A tyrosine on one of the target's helices is the landmark of this site, met by side chains from all three helices of the starting, 94-residue minibinder. The target is the RNase III domain of ribonuclease 3 from Tropheryma whipplei. All structures and effects described here are computational predictions, assessed at the interface rather than measured.

Target sequence: MDGVDELLLRKFNLTLPPGLLRTAFVHKSFSFENGACQNNERLEFLGDAVLGLVVSHYLFETCPEYTEGQLSAARSYIVSGTSIAQIAKELNLGQFMLLGKGEKLAGGMDKTSLLADLLESLIGAVMVDQG

Starting binder: GDDDDDDDDDDDDKFLEIVFLLHPLIMYLLRFFAKKVLNGDDDDDDDDAAAALNAFAGEDADPETKAKAILDIQRRFDESYDRKKRRYLRRKRS

That tyrosine is target Y77. The binder's first helix lies along a largely hydrophobic surface that includes target V54, I87 and I123, its second covers Y77, and its third reaches target Y58 through E65. Each variant is compared with the reference, the best design so far.

A52G, in the binder's second helix, is expected to reduce affinity. The alanine methyl rests against target A73 and Y77, whereas glycine hardly reaches either. Binder L29 picks up target I84, but the lost packing and glycine's poor helix propensity probably count for more.

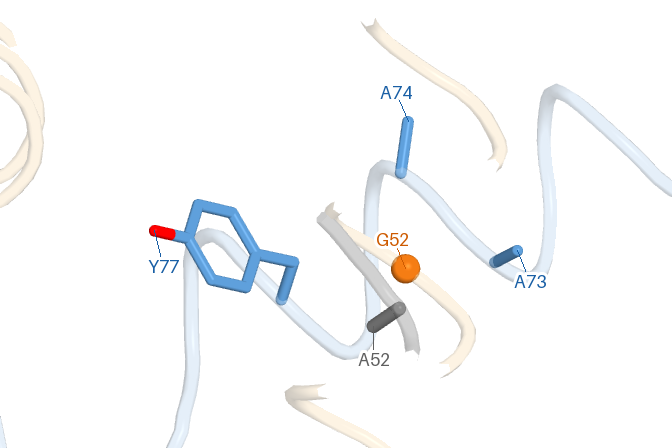
Binder A52G beside target A73, A74 and Y77, with the old side chain gray, the new one orange and target residues blue. Only one of the repeated predictions is pictured each time, with dashes for its possible hydrogen bonds; the text counts only contacts that most of the models share.

The F15V variant is a poorer predicted binder. Near the start of the first helix, the phenylalanine ring lies against target L53 and H57. Valine is also hydrophobic but keeps no stable contact, which suggests that this position needs reach.

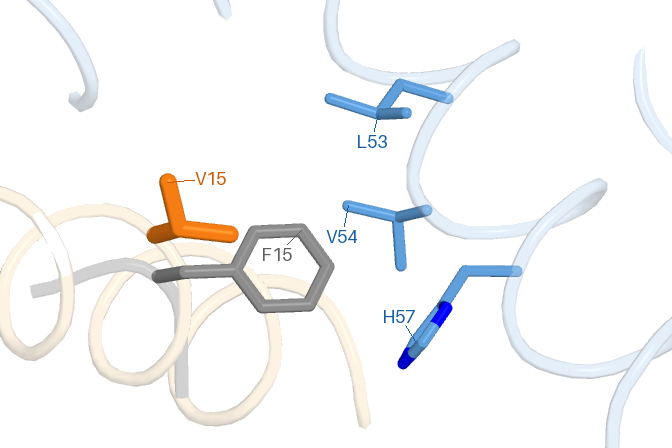
Binder F15V with target L53, V54 and H57.

A55I, in the second helix, is predicted to be neutral. Alanine only grazes target Q70 and A73, and isoleucine packs against both. Binder A52 meanwhile loses its contact with target Y77, so the gain and loss may cancel.

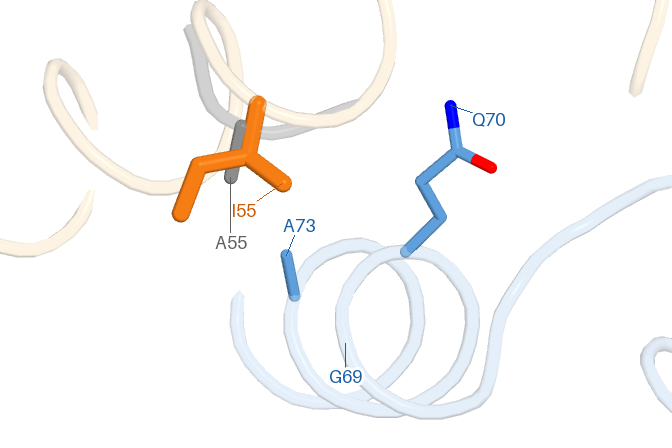
Binder A55I with target G69, Q70 and A73.

Y81K, in the third helix, leaves predicted affinity about where it was. The tyrosine merely brushes target Y58, while lysine packs against it, presumably through its methylene groups. This peripheral contact seems to matter little.

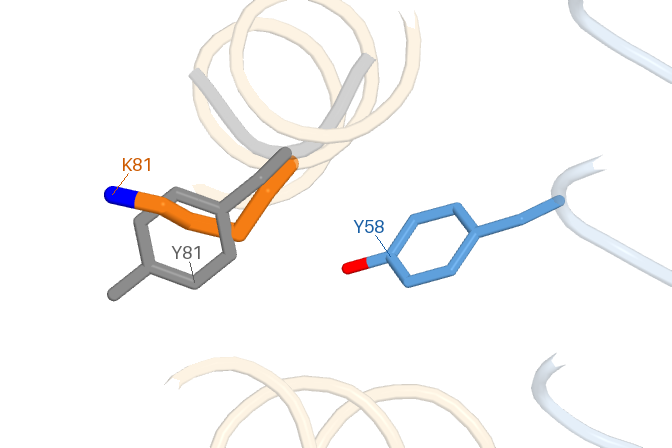
Binder Y81K next to target Y58.

One residue earlier, S80Y is expected to enhance affinity. Serine touches target Y58 and hydrogen-bonds to E61. Tyrosine spreads across target H57, Y58, E61 and T62, and hydrogen-bonds to H57 instead. The salt bridge from binder K84 to target E61 is lost, while in the first helix L21 gains target L14, and Y28 gains target F12 and L91. A broad ring with a polar tip plausibly suits this mixed aromatic and polar patch. S80Y is carried forward in the new reference.

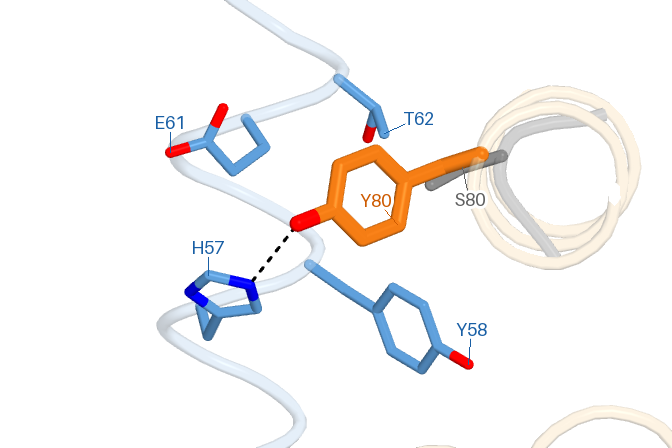
Binder S80Y with target H57, Y58, E61 and T62.

F77D is predicted to be strongly deleterious. This third-helix phenylalanine nestles among target Y58, L59 and T62. With aspartate, the complex cannot be modelled with confidence, so no new contacts can be described. The likely problem is a short, charged group replacing a ring in mostly nonpolar surroundings.

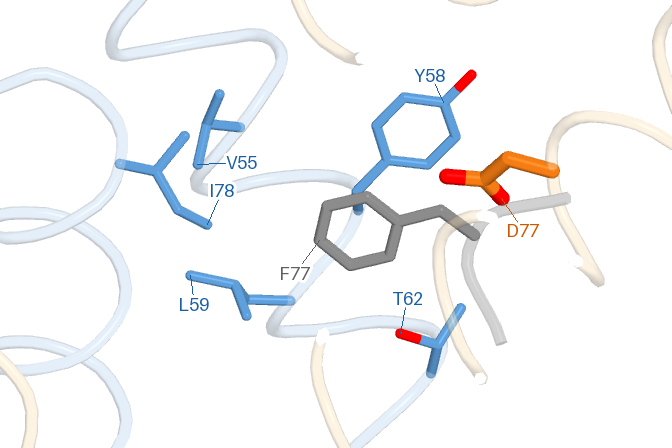
Binder F77D, with the variant laid onto the reference pose, near target V55, Y58, L59, T62 and I78.

With I70S, also in the third helix, the design is a far poorer predicted binder. Isoleucine packs against target Y77, and serine keeps that contact and even adds a hydrogen bond. Elsewhere, binder Y28, F33 and F56 lose target L91, S83 and A73, respectively, while L25, I26 and L29 gain contacts. These exchanges do not readily explain so large a drop. Perhaps the isoleucine's bulk also supports the binder's own helices around Y77.

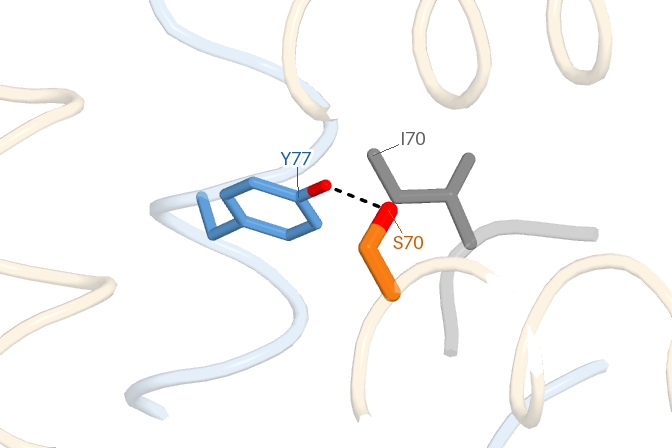
Binder I70S beside target Y77.

K36G, toward the end of the first helix, is expected to reduce affinity. The lysine hydrogen-bonds to target Q86, and glycine has no lasting contact with the target. Either the missing bond or a looser helix end could be responsible.

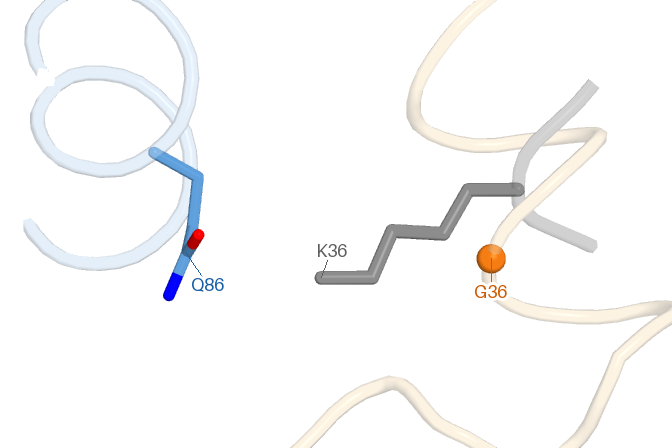
Binder K36G with target Q86.

Midway along that helix, L25I is predicted to be neutral. Leucine contacts target F12 and I123, and isoleucine keeps F12 while trading I123 for L14. This looks like an even exchange between nonpolar partners, and the reference keeps its leucine.

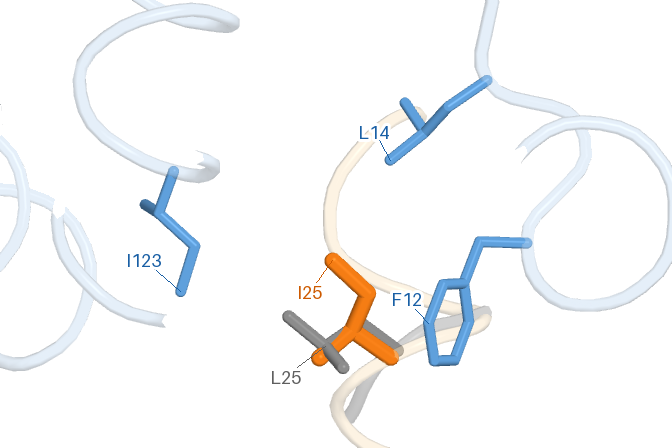
Binder L25I with target F12, L14 and I123.

The L22W mutation gives a poorer predicted binder. Leucine sits against target V54 and I123, and tryptophan extends that footprint to V50 and V126. However, binder I18 loses target Q130 and binder V19 loses target V54. The bulky indole may be wedging this stretch of the first helix away from the surface.

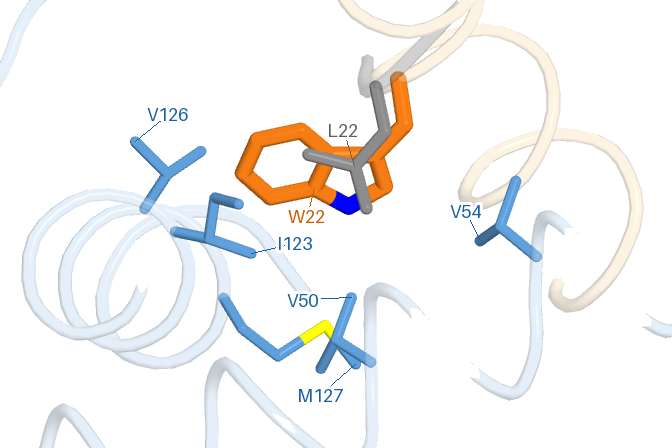
Binder L22W among target V50, V54, I123, V126 and M127.

Y80Q is predicted to be deleterious. Glutamine hydrogen-bonds to target E61 and touches T62, but gives up the tyrosine's packing on H57 and Y58 and its hydrogen bond to H57. The salt bridge from binder K84 to target E61 returns, and binder D46 loses target T82. Both serine and glutamine engage E61 and allow that salt bridge, yet both trail tyrosine, suggesting that the ring's coverage and its bond to H57 are worth more.

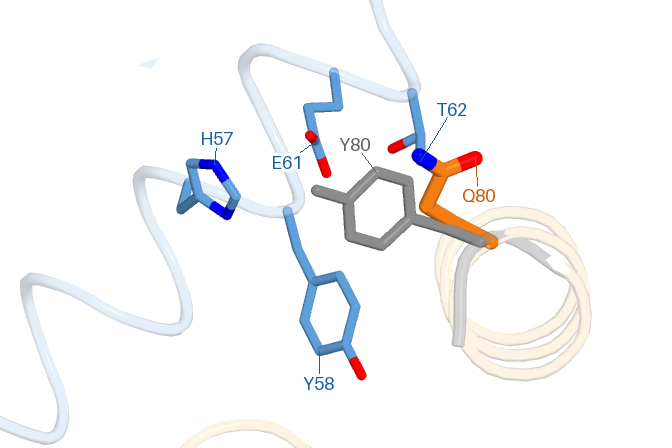
Binder Y80Q with target H57, Y58, E61 and T62.

F77W is expected to reduce affinity. Tryptophan keeps the phenylalanine's contacts with target Y58, L59 and T62, adds V55 and I78, and hydrogen-bonds to T62. The contacts alone do not account for the result, though the larger ring may be a strained fit. Taken with the aspartate variant, this points to a pocket that prefers a nonpolar group of about phenylalanine's size.

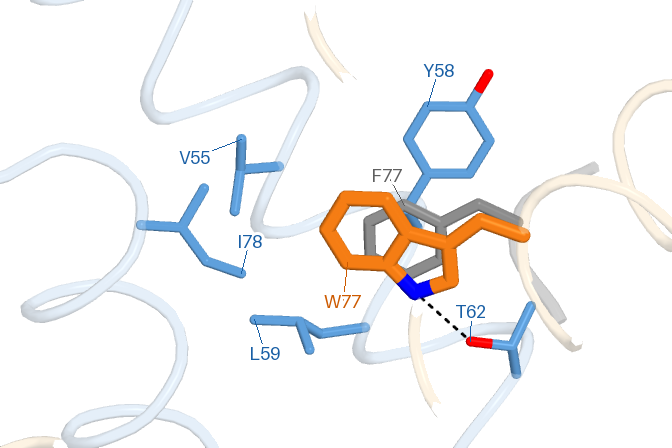
Binder F77W with target V55, Y58, L59, T62 and I78.

Back in the second helix, F56V makes a poorer predicted binder. The ring covers target A73, A74 and Y77, whereas valine contacts only Y66. Binder P24 and Y28 also lose target F12, and Y28 loses L91. Binder L25 gains target I87 and the backbone of binder A55 hydrogen-bonds to target Q70, but these apparently cannot replace a ring lying over the small alanines beside Y77.

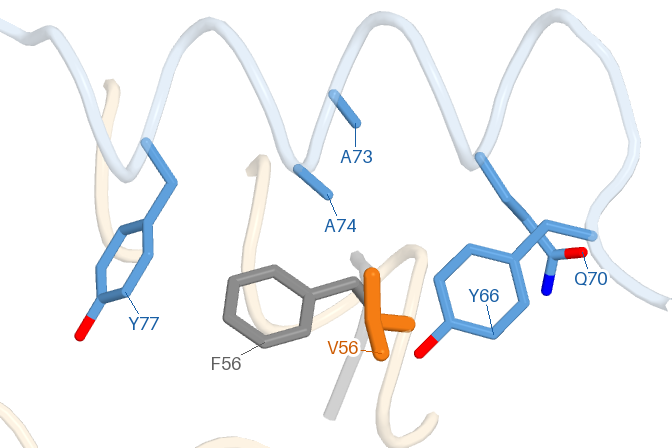
Binder F56V with target Y66, Q70, A73, A74 and Y77.

L29M, in the first helix, is predicted to be beneficial. Leucine packs against target I84 and I87, while methionine keeps I87 and reaches I78 in place of I84. Binder I26 also gains target L51. An unbranched, flexible chain may settle more easily among these branched isoleucines. L29M joins S80Y in the reference.

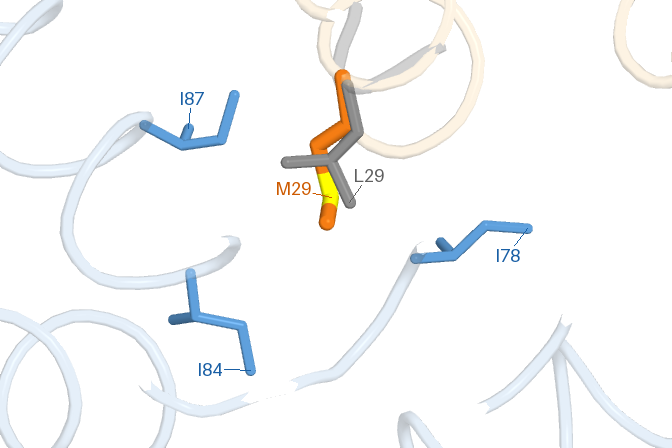
Binder L29M with target I78, I84 and I87.

A52N is not expected to change affinity appreciably. Asparagine packs against target A73 and Y77, just as alanine does. Since glycine fares worse here, the position seems to need a side chain, though not necessarily a nonpolar one.

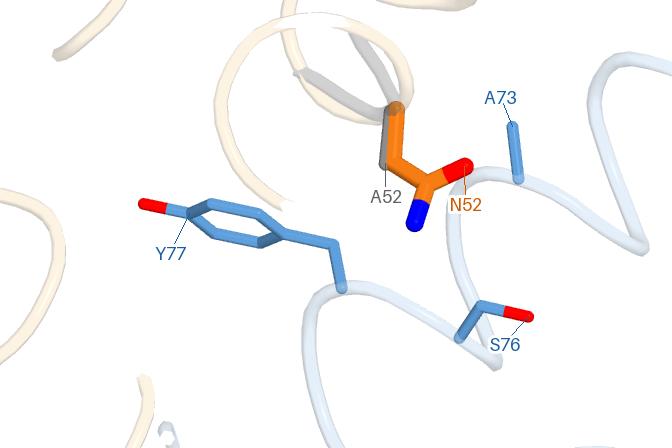
Binder A52N with target A73, S76 and Y77.

At the start of the first helix, K14R is predicted to be neutral. Lysine has no consistent target contact, and arginine only skims the target's terminal G131. The charge is conserved and the position lies at the margin of the interface, which probably explains the indifference.

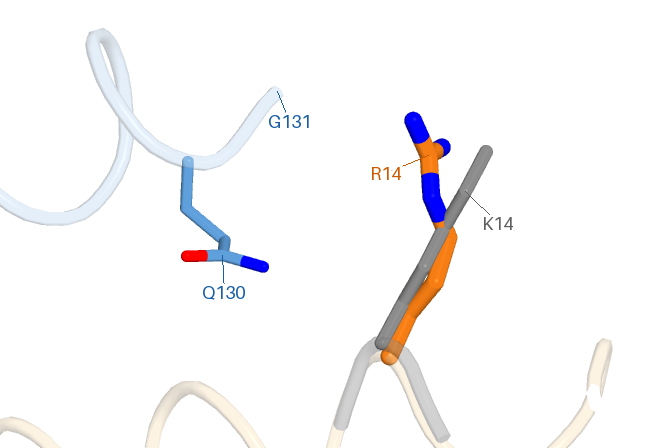
Binder K14R near target Q130 and G131.

L25I, now tried alongside M29, again has little effect on predicted affinity. As before, it keeps target F12 and exchanges I123 for L14. Binder L22, H23 and I26 gain packing on target V50, Y58 and V54, respectively, while E17 loses its hydrogen bond to target Q130 and I18 loses its packing there. These shifts appear to balance, and the reference is unchanged.

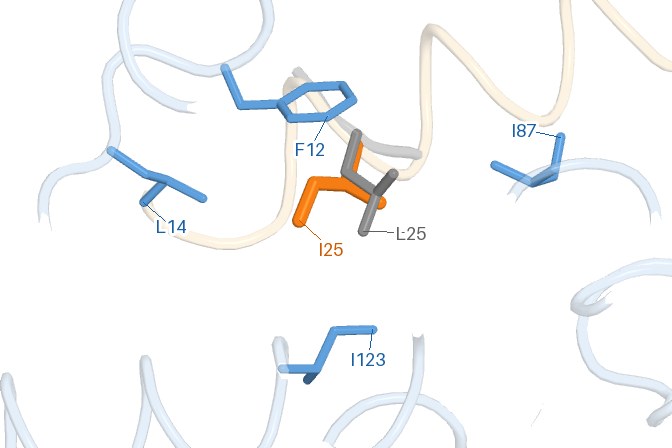
Binder L25I with target F12, L14, I87 and I123.

The best design overall carries S80Y and L29M. It is a far better predicted binder than the starting design, and its interface is modelled with confidence.

Final binder: GDDDDDDDDDDDDKFLEIVFLLHPLIMYMLRFFAKKVLNGDDDDDDDDAAAALNAFAGEDADPETKAKAILDIQRRFDEYYDRKKRRYLRRKRS

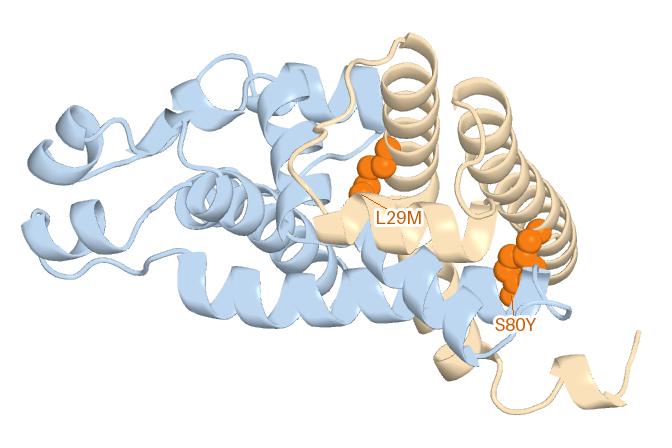
The final complex, with the target pale blue, the binder pale orange and the side chains that differ from the start as orange spheres.

For this target, the predictions favor a largely hydrophobic interface with side chains matched in size to each patch. The binder's first helix does best with a ring at 15 to reach target L53 and H57, leucine at 22 against V54 and I123, methionine at 29 between I78 and I87, and lysine at 36 near Q86. Position 25 accepts leucine or isoleucine. Around target Y77, the models prefer phenylalanine at binder position 56, isoleucine at 70, and alanine or asparagine at 52. Around target Y58, they favor phenylalanine at binder position 77 and tyrosine at 80, where it can both pack and hydrogen-bond to target H57. Binder positions 14, 55 and 81 tolerate the substitutions tried.

The predictions argue most strongly against aspartate at binder position 77 and serine at 70. They also disfavor valine in place of the rings at 15 and 56, glycine at 36 or 52, serine or glutamine at 80, and tryptophan at 22 or 77, where touching more of the target yields a poorer predicted binder.